User: What chemical problem does this site on Group-specific protein pose for a nanobody?

Model: Its helices, strands and loops mix oily side chains with polar ones. A binder has to cover nonpolar surface closely while leaving polar groups either water or a partner. Every structure here, and every verdict on whether binding rises, falls or holds, is computed rather than measured.

User: The target is: MNAIHSTTISYNETPTITQIHHFYALMTTFQANLFISKHGTLTSIKNLSTLVSFFLTVKKRDLVLFIFEGIDAKRALRTLFPS

The starting nanobody is: QVQLVESGGGSVQAGGSLRLSCVASGDILLLYEIGWFRQAPGKEREGVAALTGPFRITYYADSVKGRFTVSLDNAKNTVYLQMNSLKPEDTALYYCAAQLGPSGRPGDPSGDYYWGQGTQVTVSA

Numbering is sequential along each chain, with no antibody scheme. Round 1 tries Y32F in the binder's CDR1. The start has no reliable pose, so Y32 has no assignable contacts. What happens to predicted affinity?

Model: Predicted affinity falls. Removing the hydroxyl leaves the pose uncertain, so no contact explains the drop.

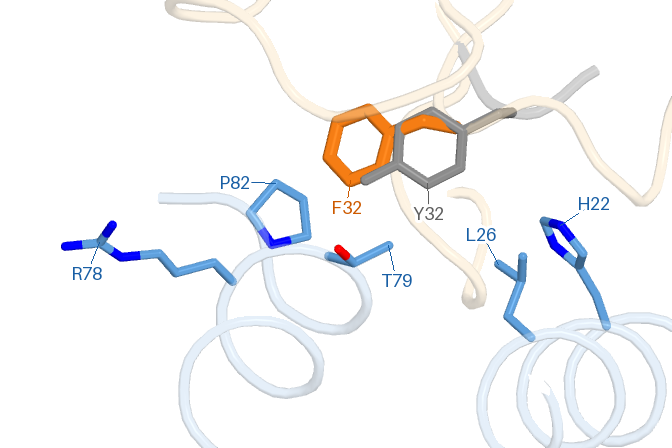
Y32F near target H22, L26, R78, T79 and P82, with the old side chain gray, the new one orange and target residues blue. Here and below, any dashes link polar atoms that lie close in one sampled model; some don't hold up in repeat predictions, and the text doesn't count them.

User: Round 2 tries F55I in CDR2, again with no dependable contacts. Does it tighten or loosen the modelled complex?

Model: It loosens the modelled complex. Trading the ring for a branched aliphatic side chain yields no trustworthy pose to interpret.

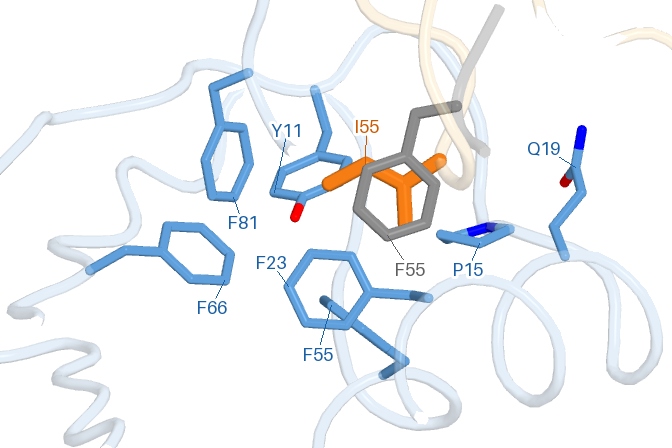
F55I with target residues including P15, F23 and F81.

User: Round 3 returns to the unplaced Y32 with Y32I. Does that sacrifice predicted binding strength?

Model: Yes, predicted strength is sacrificed, and the pose stays unresolved. Both replacements lack the hydroxyl, but its role is only a guess.

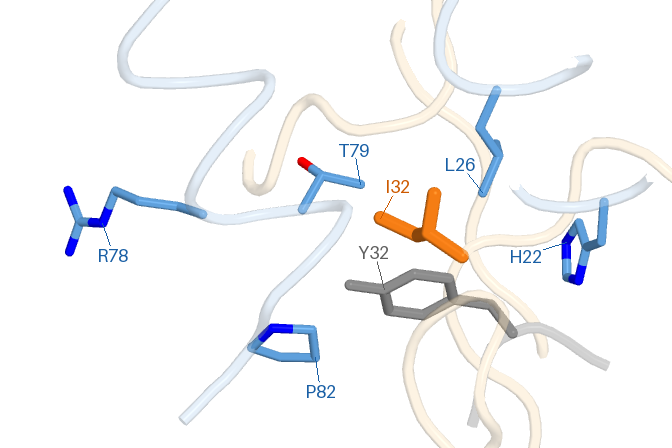
Y32I with target H22, L26, R78, T79 and P82.

User: Round 4 is T52W, at another CDR2 residue without settled contacts. Is the target predicted to be held more firmly?

Model: No, less firmly in the model. The large indole brings no credible pose, so the cause is unclear. The start remains the running best.

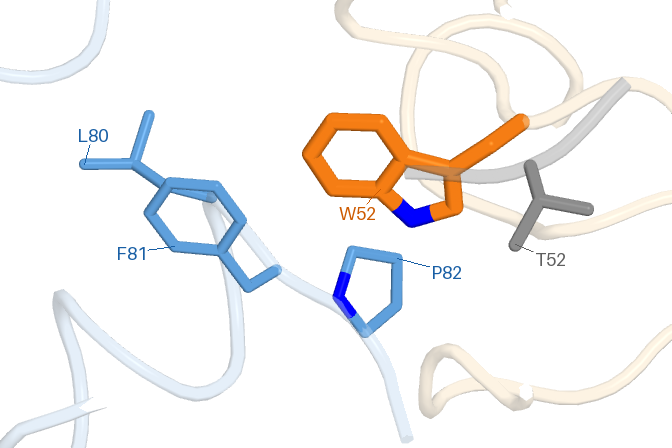
T52W by target L80, F81 and P82, with the old binder laid onto the new pose.

User: Round 5 combines L30S in CDR1 with F55L in CDR2, neither position having defined contacts. What happens to predicted affinity?

Model: Predicted affinity rises, and both substitutions enter the running best. A reliable pose appears, with binder L55 nestled against target P15, F23 and F81, and binder S30 grazing target H22. Leucine plausibly suits that oily patch, while serine reduces greasy surface at the edge, but their shares cannot be separated.

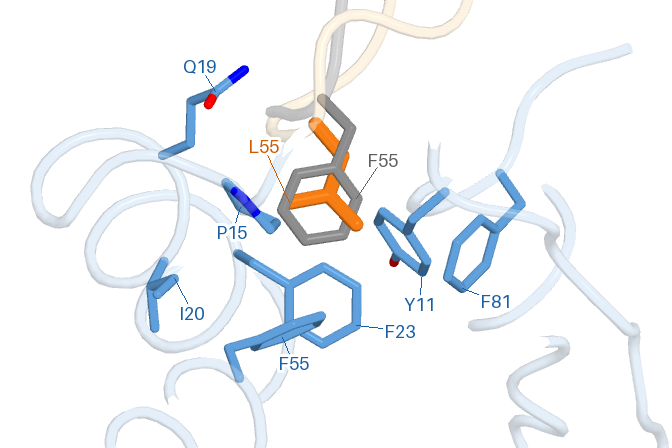
F55L with target residues including P15, F23 and F81.

User: In that pose, binder T52 rests against target P82. Does round 6, T52E, tighten or loosen the modelled complex?

Model: It loosens the modelled complex greatly, and the pose becomes unreliable. A longer, charged side chain probably fits poorly beside proline's nonpolar ring.

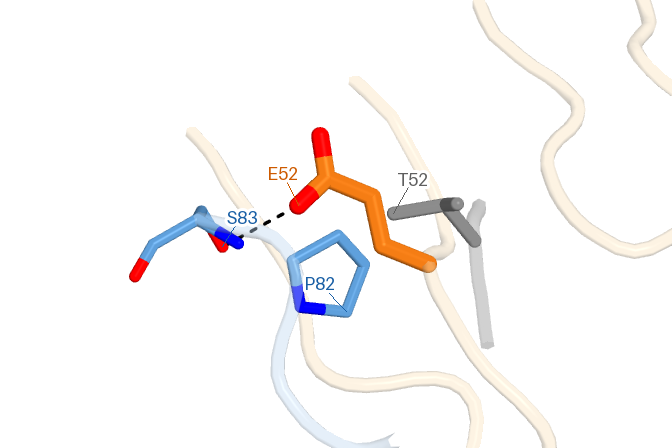
T52E beside target P82 and S83.

User: Round 7 is Y32R. Binder Y32 lies against target L26 and hydrogen-bonds to the target's T79 backbone. Is predicted strength sacrificed?

Model: No, predicted strength is roughly preserved, and the running best keeps tyrosine. R32 gives up those contacts and leans on target P82. Binder L55, R56 and I57 gain contacts with the target's F55, Q19 and Y11 respectively, and binder R105 no longer sits near the like-charged target R78. These shifts may offset the losses.

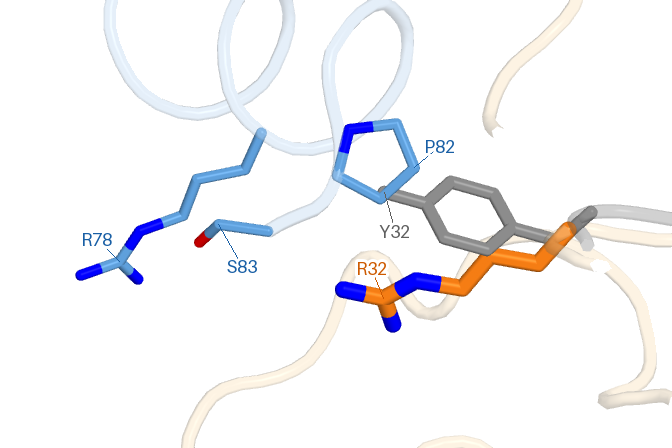
Y32R near target R78, P82 and S83, with the old binder laid onto the new pose.

User: Round 8 pairs G53Y in CDR2 with P102R in CDR3. Binder G53 brushes target P82, and binder P102 sits against target T79. Is the predicted hold firmer?

Model: No, the predicted hold is far weaker, with no dependable pose. Tyrosine may crowd the space glycine leaves, or arginine may disturb a loop shaped by proline. Either could be responsible.

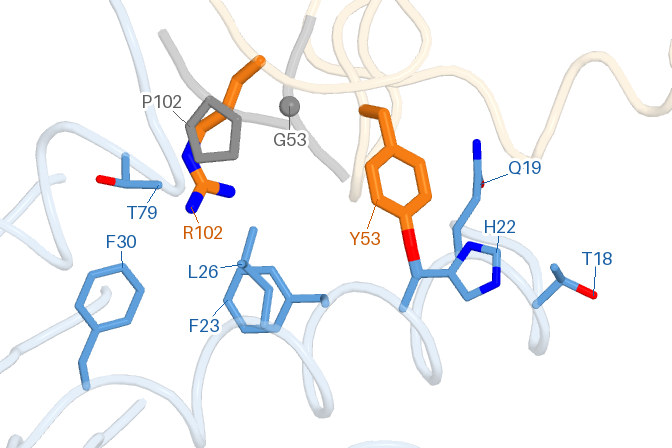
G53Y and P102R with target residues including H22, F23, L26 and T79.

User: Round 9, T52Y, revisits the threonine touching target P82. What happens to predicted affinity?

Model: Predicted affinity falls, and the pose is uncertain. Tryptophan, glutamate and tyrosine are all larger than threonine and all fare worse, suggesting limited room.

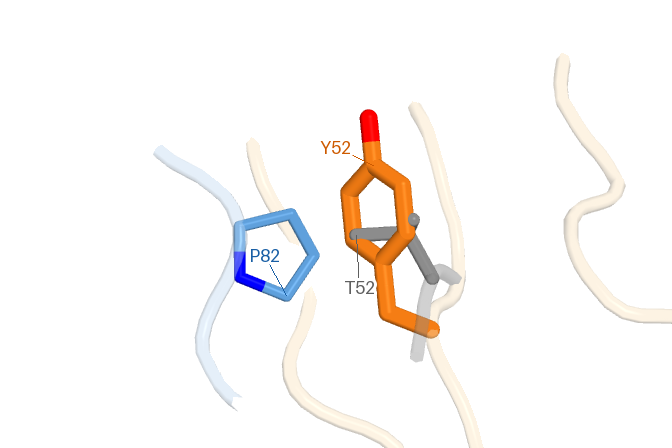
T52Y beside target P82, with the variant laid onto the earlier design's pose.

User: Round 10 is I57N in CDR2, where isoleucine contacts target F81. Does the modelled complex tighten or loosen?

Model: The modelled complex tightens, and N57 joins the running best. It keeps the F81 contact and adds a hydrogen bond to the target's P82 backbone. The gain likely comes from satisfying a polar group without abandoning the ring.

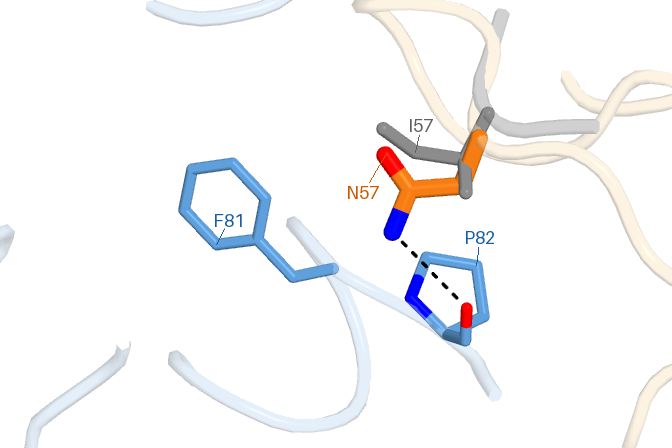
I57N beside target F81 and P82.

User: Round 11 combines N57I, at the residue making those two contacts, with R105Y in CDR3, where arginine lies near target R78. Does this sacrifice predicted strength?

Model: Yes, a great deal of predicted strength, along with a credible pose. This variant is the round 5 design plus R105Y, and that design has a reliable pose, which implicates R105Y. Proximity to a like charge does not explain why arginine does better.

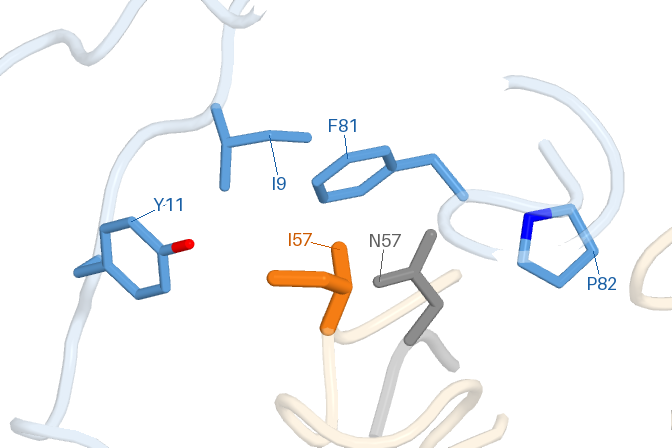
N57I with target I9, Y11, F81 and P82.

User: Round 12 tries L55I and N57S. Binder L55 now touches target P15, Q19, F23 and F81, while N57 meets target F81 and the P82 backbone. Is the target predicted to be bound more firmly?

Model: No, less firmly in the model. I55 keeps target P15 and F23 and reaches the target's Y11 and F55, but leaves Q19 and F81. S57 retains the hydrogen bond but also leaves F81, and binder P106 loses target S83. Uncovering F81 may be the cost, though neither substitution is isolated.

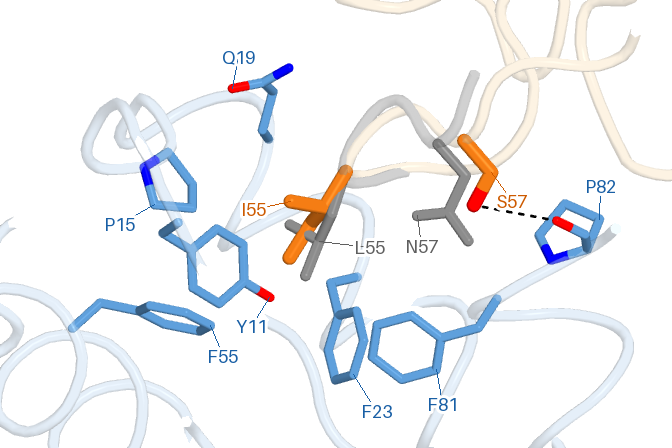
L55I and N57S with target residues including P15, F23, F81 and P82.

User: Round 13 is L55T alone, at the leucine spanning target P15, Q19, F23 and F81. What happens to predicted affinity?

Model: Predicted affinity falls sharply, and the pose is no longer trustworthy. Threonine is probably too short and polar for this largely oily patch.

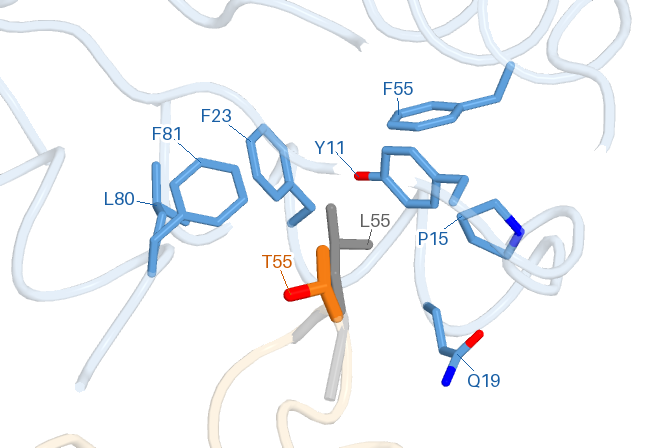
L55T with target residues including P15, Q19, F23 and F81.

User: Round 14 pairs P54S with P106E. In CDR2, P54 fits against target H22, F23, L26 and L80; in CDR3, P106 meets target P82 and S83. Does the modelled complex tighten or loosen?

Model: The modelled complex loosens greatly, leaving no settled pose. Both substitutions trade a rigid, nonpolar ring for a polar side chain, so packing and loop shape may suffer. The blame cannot be divided.

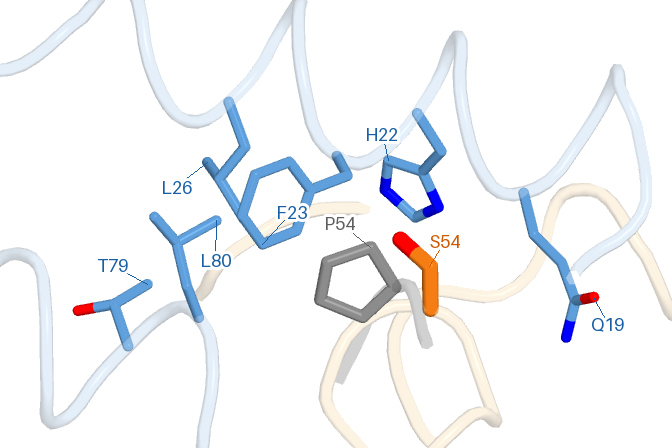
P54S near target residues including H22, F23, L26 and L80, with the variant laid onto the earlier design's pose.

User: Round 15 tries L55V against that same target patch of P15, Q19, F23 and F81. Is predicted strength sacrificed?

Model: Yes, predicted strength drops steeply, and the pose is unreliable. Valine is nonpolar, so oiliness alone is insufficient. Like threonine and isoleucine, it branches next to the backbone; leucine's more distant branch may fit better.

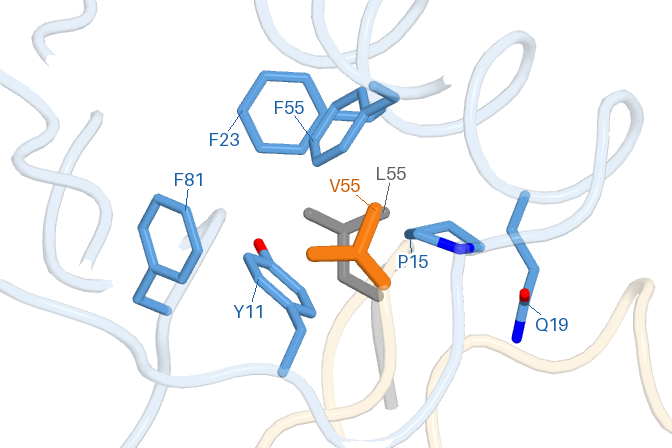
L55V with target residues including P15, Q19, F23 and F81.

User: Round 16 is R56H in CDR2, where arginine only skims target Q19. Is the predicted hold firmer than the running best's?

Model: Yes, the predicted hold is far firmer, and H56 is carried forward. It hydrogen-bonds to target Q19, and binder L29 gains contact with target T16, although binder N57 loses its backbone hydrogen bond. The compact imidazole probably presents a polar partner more precisely than flexible arginine.

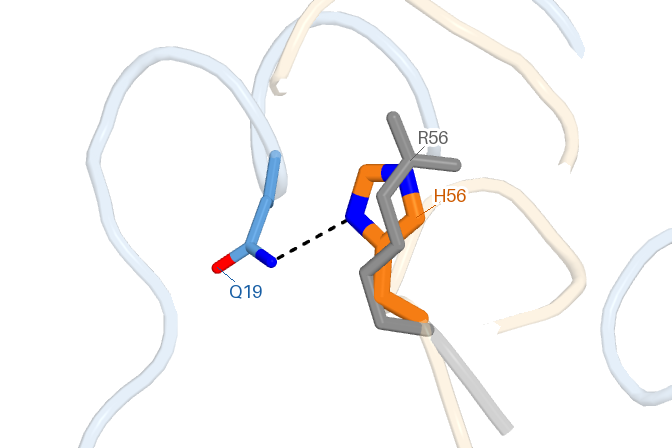
R56H beside target Q19.

User: Round 17 combines S30L and P106W. Binder S30 lightly touches target T18 and H22, and binder P106 lies against target P82 and S83. What happens to predicted affinity?

Model: Predicted affinity falls sharply. L30 still only grazes the same residues, while W106 keeps S83 but loses P82. Binder Y59 gains an S83 contact and a hydrogen bond to the target's P82 backbone, but binder P102 leaves target L26. The added bulk may shift the fit, though neither substitution is tested alone.

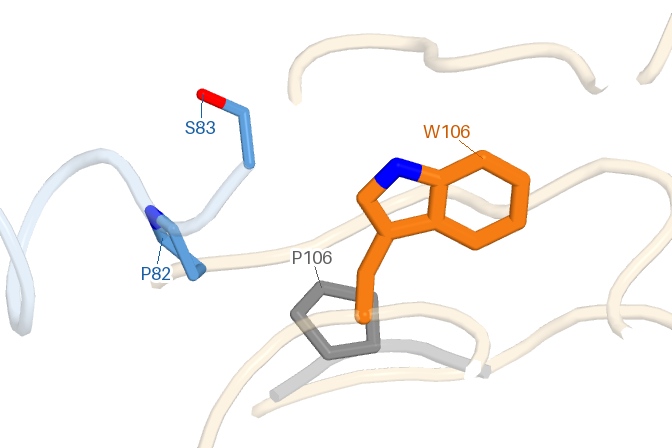
P106W beside target P82 and S83.

User: Round 18 is P102M, at the proline touching target L26 and T79. Does it tighten or loosen the modelled complex?

Model: It loosens the modelled complex. M102 keeps T79 but loses L26. Proline's compact ring probably holds the loop against both better than a flexible chain can.

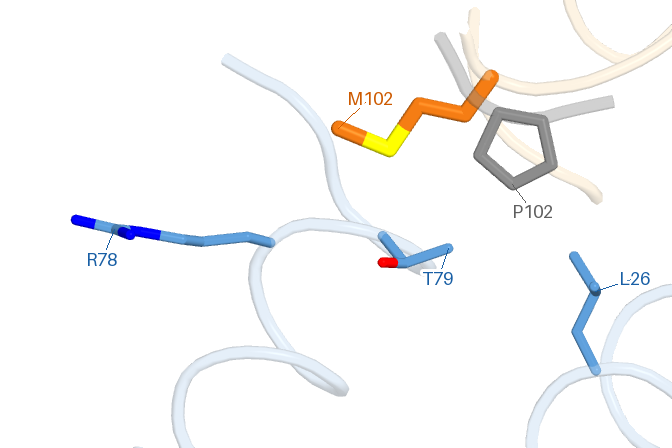
P102M with target L26, R78 and T79.

User: Which design comes out best overall?

Model: The round 16 design, carrying L30S, F55L, R56H and I57N. It has a confidently modelled interface and is predicted to bind far better than the start.

Its sequence is: QVQLVESGGGSVQAGGSLRLSCVASGDILSLYEIGWFRQAPGKEREGVAALTGPLHNTYYADSVKGRFTVSLDNAKNTVYLQMNSLKPEDTALYYCAAQLGPSGRPGDPSGDYYWGQGTQVTVSA

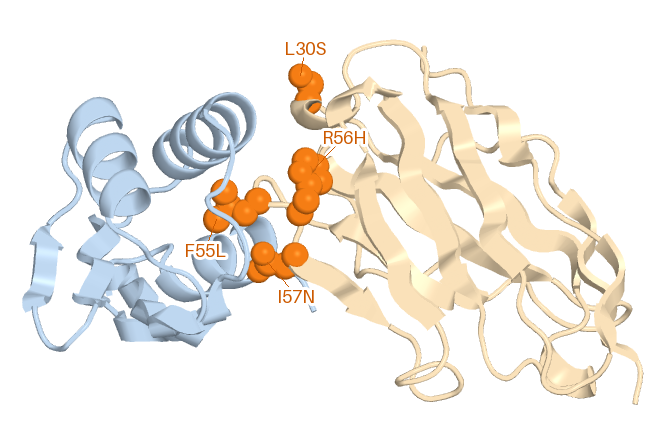
The whole final complex, with the target pale blue, the binder pale orange and side chains that differ from the start as orange spheres.

User: What does this target want from a binder?

Model: The predictions favor closely fitted nonpolar side chains with well-placed polar partners alongside. In CDR2, binder P54 covers target H22, F23, L26 and L80, while leucine at 55 spans target P15, Q19, F23 and F81. Compact threonine at 52 suits target P82, and histidine at 56 hydrogen-bonds to target Q19. Asparagine is favored over isoleucine at 57, although its hydrogen bond does not persist.

In CDR1, binder L29 meets target T16, T18 and Q19. Binder Y32 touches target L26, T79 and P82 and bonds to the T79 backbone, though arginine does about as well there. In CDR3, binder P102 rests against target L26 and T79, and binder P106 against target P82 and S83.

The predictions argue against larger residues at binder position 52, short or beta-branched ones at 55, methionine at 102, and tyrosine at 105 despite arginine's like-charged neighbor. More tentatively, since the evidence comes from paired substitutions, they favor keeping the binder's S30, G53, P54 and P106.